The target was a DUF4242 domain-containing protein from Bradyrhizobium. Its binding site spanned helices and neighbouring loops, with many charged side chains among a few hydrophobic ones. The binder was an antibody Fv, numbered here sequentially along each chain. All structures and outcomes described below came from model predictions, and none was measured experimentally.

Target sequence: MPRFMIERNFAERLEMTKEGADRVNRINDEEGVRWLLTFLSADKRKTYCLYEAESAEAIRNAARRNDIPADVIIQVDEIRPAMFA

Starting binder: VH: EVQLQQSGTVLARPGASVKMSCEASGYTFDGLVIHWLKKRPGQGLEWIGTINSFFGYRSYNQRFKGKAKLTAVTSTSTAYMELSSLTNEDSAVYYCTRREYGKGGKGMESYWGQGTTLTVSS VL: DIQMTQTTSSLSASLGDRVTISCRASQDIDNDLTWYQQKPDGTVKLLIYYSNKLQSGVPSRFSGSGSGTDYSLTISNLEQEDVANYFCQQYYDYTPTFGGGTKLEIK

In silico complex, binder last:
């Protein structure tokens, strides 16, 4: 299944709650999107989220339902040093 | 059914501040995402800002930064907008709205409050 | 901000006519365009979402089209109940902005 990196920028420090995360997971499940991990910047104003989905459109649908901006959506592949051993 | 109930008409003097409310009711809110709009006679709707209480996220139209302050109280499902340093240009009807999208991009609901009229006069 | 422009502020037509209302965005909004009807009593009704998808309960004589920056609402077989203000909205950047509206009258 394709993987996507989503960049998000926030004007204020992000404050994620358990209720917010539960809502994200519920909506993502309904849209066929899996949230794998997020890197949060040290100032808490930028996220890089890794998702699995059939398409970028599924990610946009989930983002709209969650009311979270999806500033940039880029399809990505993983490259690890071990792949070249 | 989702309903947005806004606070009543406000009369204010120049330089004052006002705080108006938008209470959401209906089936299951875990938090609030509310858009605030300004409507003056003879003009189109102007977006003021958005509050997403799920993530502590606020976004403002540049023209309203410093003018408007958005807050929310999740336990009462109520969003608030405070307008400061009022001038005659702030006289308008203010709406709160919420959008909800259906699964798979199918369907979209748009809920509107009844509007709060603000009149600023000396 | 993404600016939404409706150049026609009012439109007069006859019962049974077909009219088209235009809306232009200042940048590509990837079909994230909604059409609303506001009746004279102030109530707002969603007609079309995602540029061309008809909302449940809205008569099929309403249709939407367009892409990129240019969008249109078409109303066929005009009826008296269609007297209203029609405005577009984008949500592509999660910051809703609106066209100035087009008031439709039946002559």
């Amino acid at each position: 299944m394709p993987r996507f990196m989503i960049e998000r920028n926030f004007a204020e420090r992000l404050e994620m709650t358990k209720e917010g995360a539960d809502r994200v997971n519920r909506i993502n499940d309904e849209e066929g999107v899996r949230w794998l991990l997020t890197f949060l910047s040290a100032d808490k104003r930028k996220t890089y989220c890794l998702y699995e989905a059939e398409s970028a459109e599924a990610i946009r649908n989930a983002a709209r339902r969650n009311d979270i901006p999806a500033d940039v959506i880029i399809q990505v592949d993983e490259i690890r040093p071990a792949m070249f051993a | 059914e989702v309903q947005l109930q806004q606070s009543g008409t406000v009369l204010a003097r120049p330089g004052a501040s006002v705080k108006m409310s938008c209470e959401a009711s209906g089936y299951t809110f875990d938090g609030l995402v509310i858009h605030w709009l300004k409507k003056r006679p003879g003009q189109g709707l102007e977006w003021i800002g958005t509050i997403n209480s799920f993530f502590g996220y606020r976004s403002y139209n540049q023209r309203f930064k410093g003018k408007a302050k958005l807050t929310a109280v999740t336990s009462t499902s109520t969003a608030y907008m405070e307008l400061s340093s009022l001038t005659n240009e702030d006289s308008a009807v203010y709406y709160c709205t919420r959008r909800e999208y259906g699964k798979g991009g199918k369907g979209m609901e748009s809920y509107w409050g009844q509007g709060t009229t603000l009149t600023v006069s000396s | 901000d993404i600016q939404m422009t409706q150049t026609t502020s009012s439109l007069s037509a006859s019962l049974g006519d077909r009219v088209t209302i235009s809306c232009r965005a200042s940048q590509d909004i990837d079909n994230d365009l909604t059409w609303y009807q506001q009746k004279p009593d102030g109530t707002v009704k969603l007609l079309i979402y995602y540029s061309n998808k008809l909302q449940s309960g809205v008569p099929s004589r309403f249709s939407g089209s367009g892409s990129g920056t240019d969008y249109s609402l078409t109303i066929s077989n005009l009826e008296q109940e269609d007297v209203a203000n029609y405005f577009c909205q984008q949500y592509y950047d999660y910051t809703p902005t609106f066209g100035g509206g087009t008031k439709l009258e039946i002559k």

Binder residues are marked heavy or light, and all others belong to the target. Each candidate was made from the working design, the best one up to that point, and compared with it.

## Candidate 1: light 91

The first replacement was Y to H at light position 91, where the tyrosine hydrogen-bonded to target D67. Predicted binding was essentially unchanged, and the tyrosine stayed. Histidine only grazed D67, which suggests that this hydrogen bond contributed little on balance.

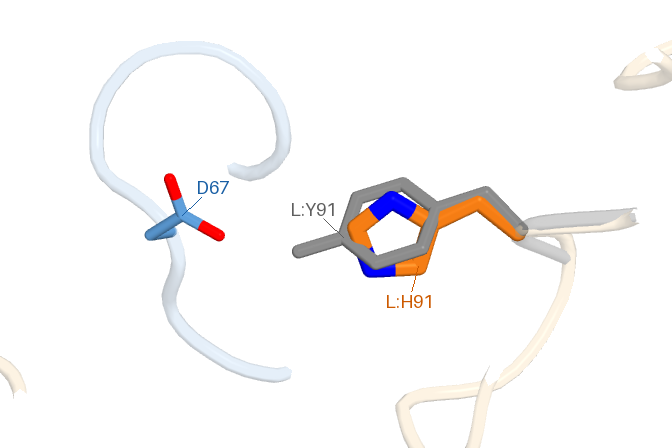
Y to H at light position 91 beside target D67, with the old side chain gray, the new one orange and target residues blue. Only one of the repeated predictions is pictured each time, with dashes for its possible hydrogen bonds; a bond that most other predictions lack is treated as absent in the text.

## Candidate 2: heavy 30

Heavy D30 formed a salt bridge with target R26. The replacement D to T at position 30 was predicted to improve binding and entered the working design. Threonine hydrogen-bonded to target E19 through both side chain and backbone. Nearby, heavy G31 gained a backbone hydrogen bond to E19, and heavy F29 settled against E19 and R23. Removing a negative charge probably let the loop approach the glutamate, outweighing the lost salt bridge.

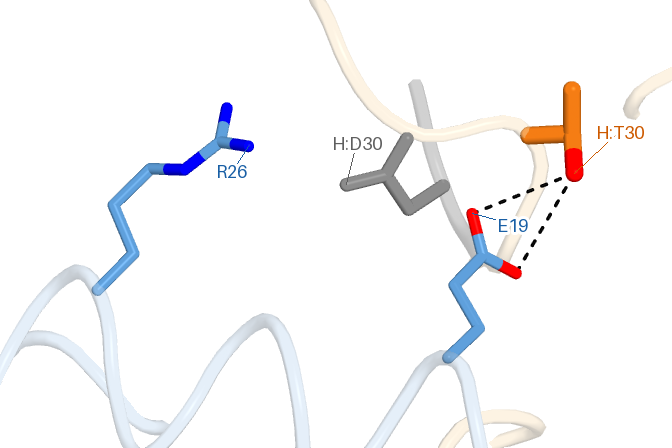
D to T at heavy position 30, with target E19 and R26.

## Candidate 3: heavy 54

Next came F to N at heavy position 54. The phenylalanine lay against target E19, G20 and R23, while its backbone hydrogen-bonded to T17. Predicted binding was weaker, so phenylalanine remained. Asparagine kept only the G20 contact, and heavy T30 and G31 lost their backbone bonds to E19. A small polar group probably could not cover the helix surface that glycine leaves open to a flat ring.

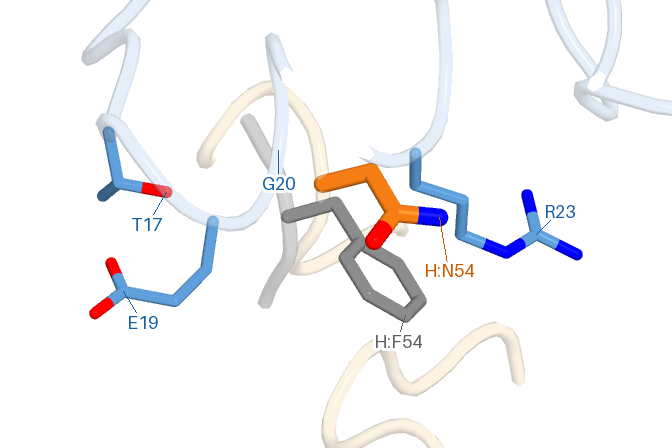
F to N at heavy position 54, with target T17, E19, G20 and R23.

## Candidate 4: heavy 31

The backbone of heavy G31 hydrogen-bonded to target E19. Changing G to N at position 31 was expected to reduce affinity, and the candidate was set aside. Asparagine rested against R23, but the E19 bond disappeared and heavy F29 lost its contacts with E19, R23 and R26. New hydrogen bonds from heavy H35 and N52 did not compensate. Glycine may have allowed a loop shape that a larger residue disturbed.

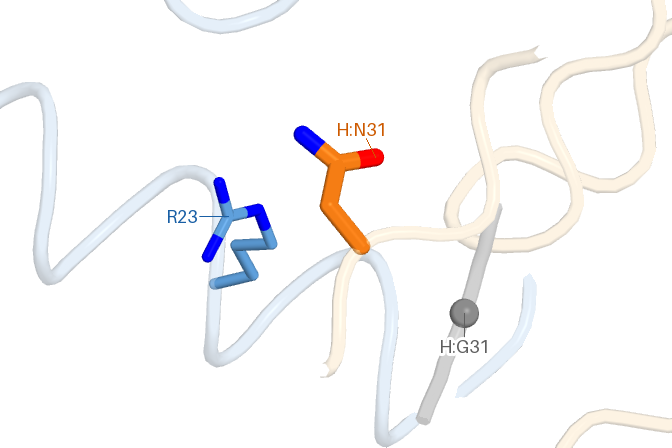
G to N at heavy position 31 near target R23, with the old binder superimposed on the new pose.

## Candidate 5: heavy 54

The replacement F to E at heavy position 54 put an acid in place of the ring touching target E19, G20 and R23. Predicted binding was much weaker, and the working design stood. Glutamate retained a backbone bond to T17 and contact with R23, but formed no salt bridge. Lost ring packing was a likely cause, perhaps compounded by placing a negative charge near E19.

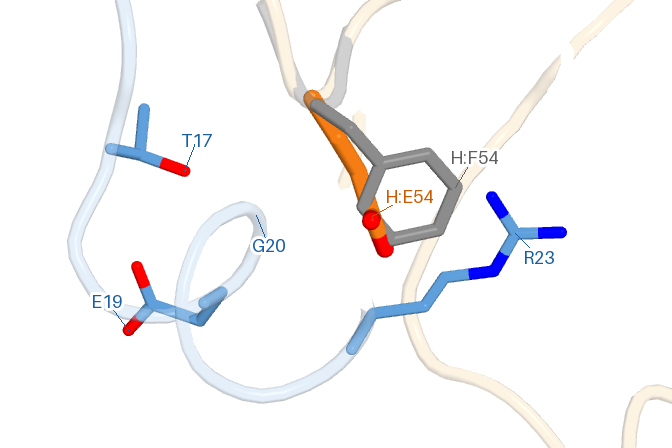
F to E at heavy position 54, with target T17, E19, G20 and R23.

## Candidate 6: heavy 105

This candidate carried G to Y at heavy position 105, where glycine only brushed target N61. The change was predicted to impair binding severely and was dropped. The complex could not be modelled with confidence, so no new contacts could be assigned. The loop may have lacked room for a ring or needed glycine's flexibility.

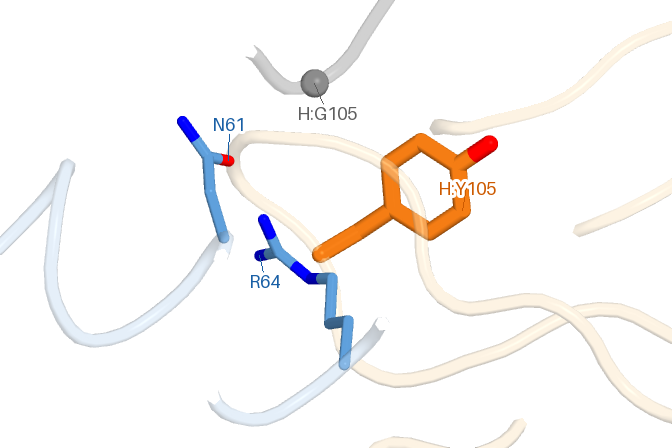
G to Y at heavy position 105 near target N61 and R64, with the variant superimposed on the earlier design's pose.

## Candidate 7: heavy 56

Heavy G56 made only glancing contact with target R13 and E15. With G to K at position 56, predicted binding was stronger, and lysine was carried forward. It lay along E15 and T17 and formed a salt bridge with E15, while heavy Y57 gained contact with E12. Heavy T30 and G31 lost their backbone bonds to E19, although T30 now packed against it. The long, positive side chain probably helped by reaching an acid that had lacked a charged partner on the binder.

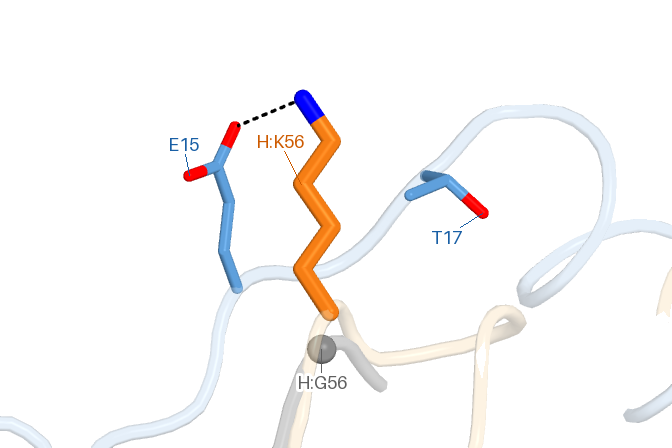
G to K at heavy position 56, with target E15 and T17.

## Candidate 8: heavy 59

The replacement S to G at heavy position 59 removed a side chain at the fringe of target A11 and E12. It was expected to enhance affinity and joined the working design. Glycine itself scarcely reached E12. Elsewhere, light Y94 gained contact with R64, while heavy T28 lost a hydrogen bond to R26 and heavy Y101 lost contact with R65. These shifts did not clearly explain the result, though extra backbone freedom may have helped.

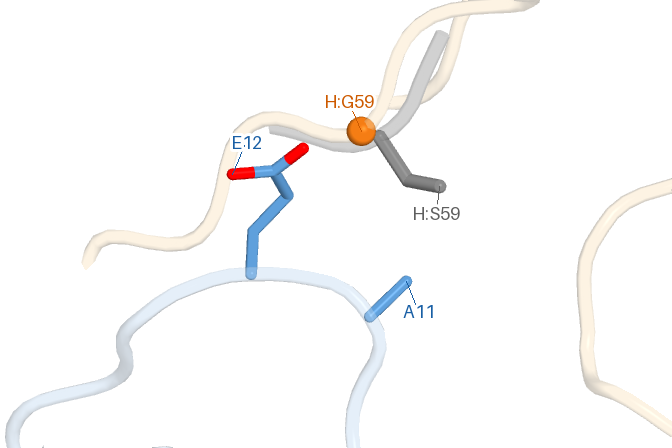
S to G at heavy position 59, with target A11 and E12.

## Candidate 9: heavy 54

Heavy F54 still covered target E19, G20 and R23 and made backbone bonds to T17. Under F to P at position 54, predicted binding was greatly reduced, so the replacement was discarded. Proline touched R23 and kept part of the bonding to T17, but lost the backbone-to-backbone bond and the packing on E19 and G20. Its lack of an amide hydrogen plausibly added to the cost of removing the aromatic ring.

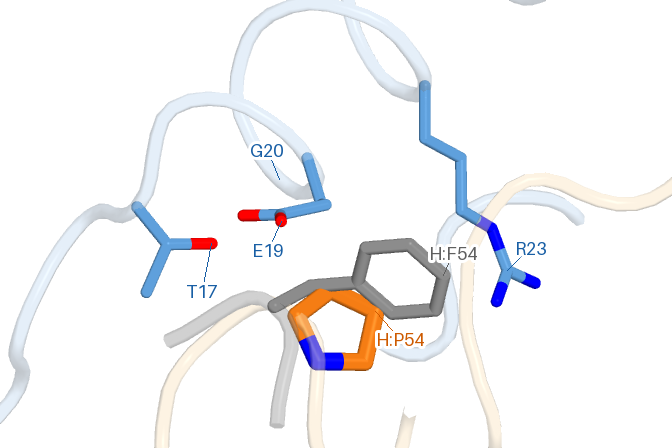
F to P at heavy position 54, with target T17, E19, G20 and R23.

## Candidate 10: light 50

Light Y50 leaned against target R64 and hydrogen-bonded to it. Exchanging Y to R at position 50 left predicted binding about the same, and tyrosine was retained. Arginine still packed against R64, despite bringing like charges together. Arginines can stack through their flat guanidinium groups, so preserved packing may have offset the repulsion.

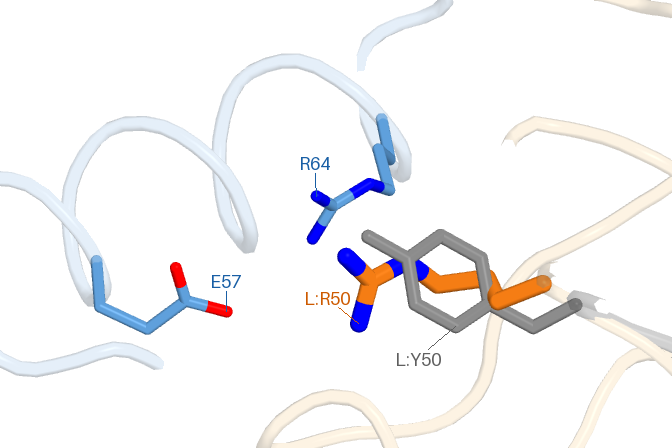
Y to R at light position 50, with target E57 and R64.

## Candidate 11: light 50

The same tyrosine, with its packing and hydrogen bond to target R64, then underwent Y to D at light position 50. This was expected to reduce affinity sharply and was not kept. Although opposite in charge to R64, aspartate made no stable contact with the target. Together with the arginine result, this suggested that reach and packing surface mattered more here than charge.

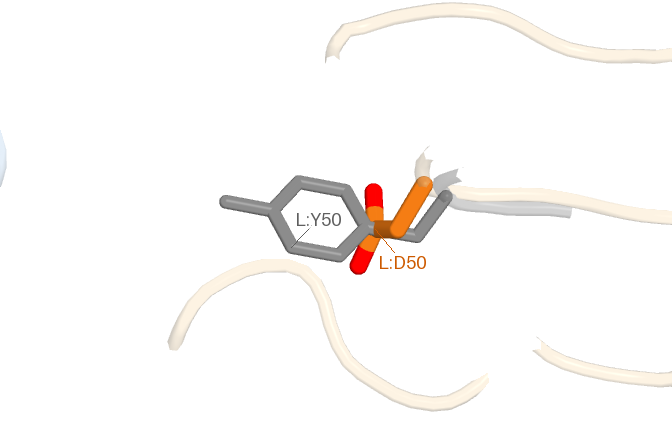
Y to D at light position 50, with the old binder superimposed on the new pose and no target residue near enough to draw.

## Candidate 12: heavy 56

The replacement K to G at heavy position 56 removed the lysine that touched target T17 and paired with E15. Predicted binding was far weaker, so lysine stayed. Glycine only skimmed E12 and R13, and target E12 lost both its packing with heavy Y57 and its salt bridge with heavy K65. The lysine thus appeared to support neighbouring contacts as well as its own in a loop that now included heavy G59.

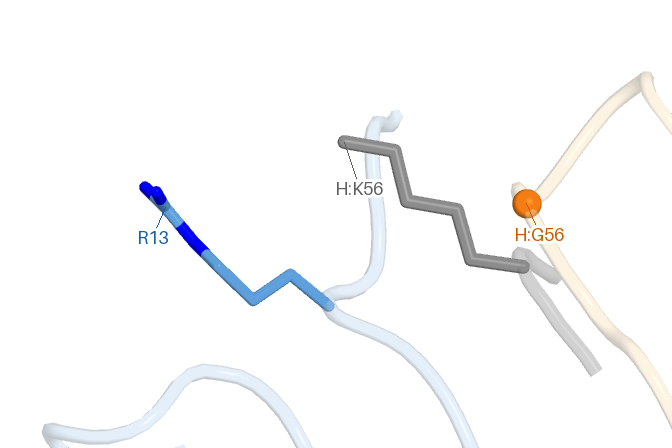
K to G at heavy position 56 near target R13, with the old binder superimposed on the new pose.

## Candidate 13: heavy 54

In F to T at heavy position 54, a short, branched side chain replaced the ring lying across target E19, G20 and R23. The change was predicted to impair binding greatly and was rejected. Threonine still touched G20 and R23, but lost E19 and the backbone-to-backbone bond with T17. As with the other replacements here, heavy F29 also lost contact with R26, suggesting that the ring helped seat the adjacent loop.

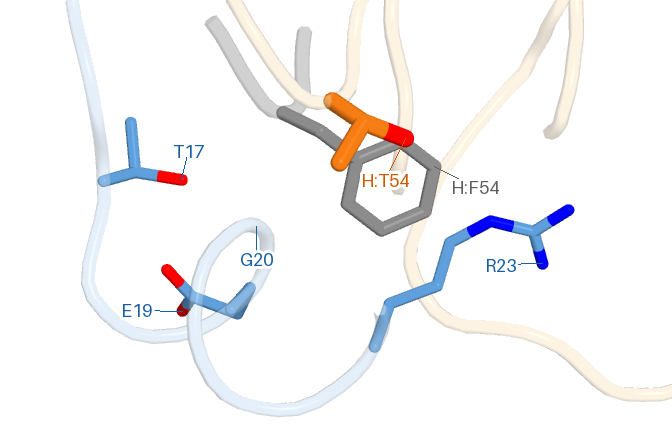
F to T at heavy position 54, with target T17, E19, G20 and R23.

## Candidate 14: heavy 101

Heavy Y101 rested against target R64. After Y to G at position 101, predicted binding was much reduced, and the working design kept its tyrosine. Glycine made a backbone hydrogen bond to R65 but gave up the R64 packing, and heavy F29 came away from R23 and R26. A backbone bond was apparently a poor substitute for an aromatic face against arginine.

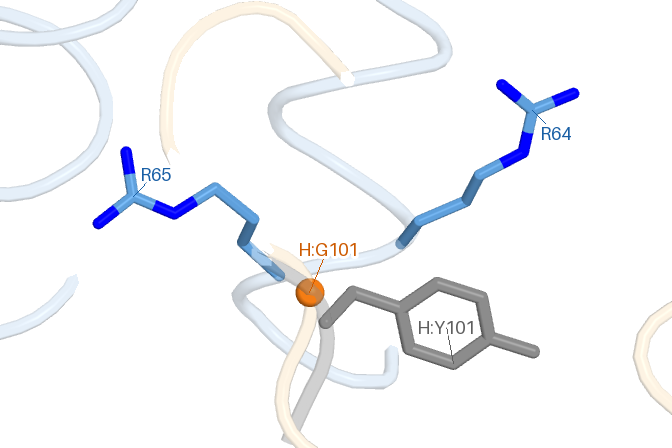
Y to G at heavy position 101, with target R64 and R65.

## Candidate 15: heavy 57

The replacement Y to A at heavy position 57 shortened a side chain that packed against target F10 and E12. Predicted binding was weaker, and alanine was not adopted. It hardly reached E12, while heavy F55 lost contact with V24 and heavy K65 lost its salt bridge to E12. The tyrosine probably both covered the hydrophobic F10 and steadied nearby contacts.

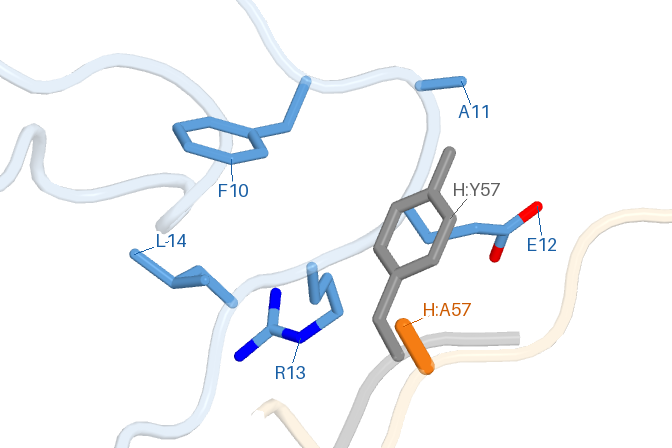
Y to A at heavy position 57, with target F10, A11, E12, R13 and L14.

## The resulting design

The best design overall was candidate 8, which combined D to T at heavy position 30, G to K at heavy position 56 and S to G at heavy position 59. Its predicted binding was far stronger than that of the starting binder, and its interface was modelled with confidence.

Final binder: VH: EVQLQQSGTVLARPGASVKMSCEASGYTFTGLVIHWLKKRPGQGLEWIGTINSFFKYRGYNQRFKGKAKLTAVTSTSTAYMELSSLTNEDSAVYYCTRREYGKGGKGMESYWGQGTTLTVSS VL: DIQMTQTTSSLSASLGDRVTISCRASQDIDNDLTWYQQKPDGTVKLLIYYSNKLQSGVPSRFSGSGSGTDYSLTISNLEQEDVANYFCQQYYDYTPTFGGGTKLEIK

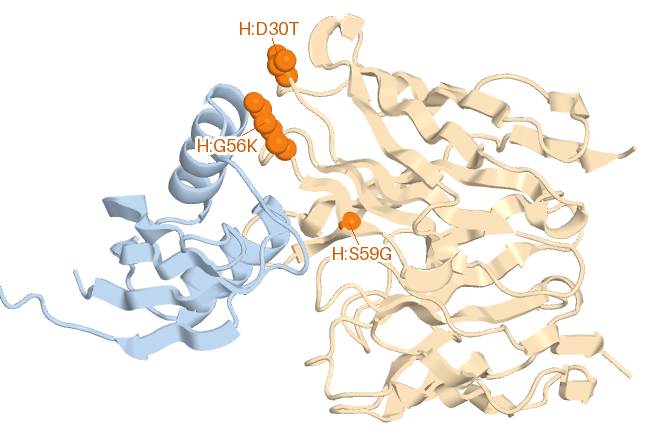
The whole final complex, with the target pale blue, the binder pale orange and side chains that differ from the start as orange spheres.

## What the predictions favored

The modelled interface rested largely on heavy positions 54 to 57. The predictions favored phenylalanine at 54 over target E19, G20 and R23, a long positive side chain at 56 beside E15, and an aromatic ring at 57 against F10 and E12. Heavy F55 covered the hydrophobic M16, V24 and I68, though it was never varied. Neutral threonine was preferred to aspartate at heavy 30, near E19, and glycine to serine at heavy 59, for unclear reasons.

Around target R64, the predictions favored large side chains with flat packing surfaces: tyrosine at heavy 101, and tyrosine or arginine at light 50. They argued against trading these rings or those at heavy 54 and 57 for small residues, enlarging the glycines at heavy 31 and 105, and adding an acid at heavy 54 or light 50 merely because a target arginine lay nearby.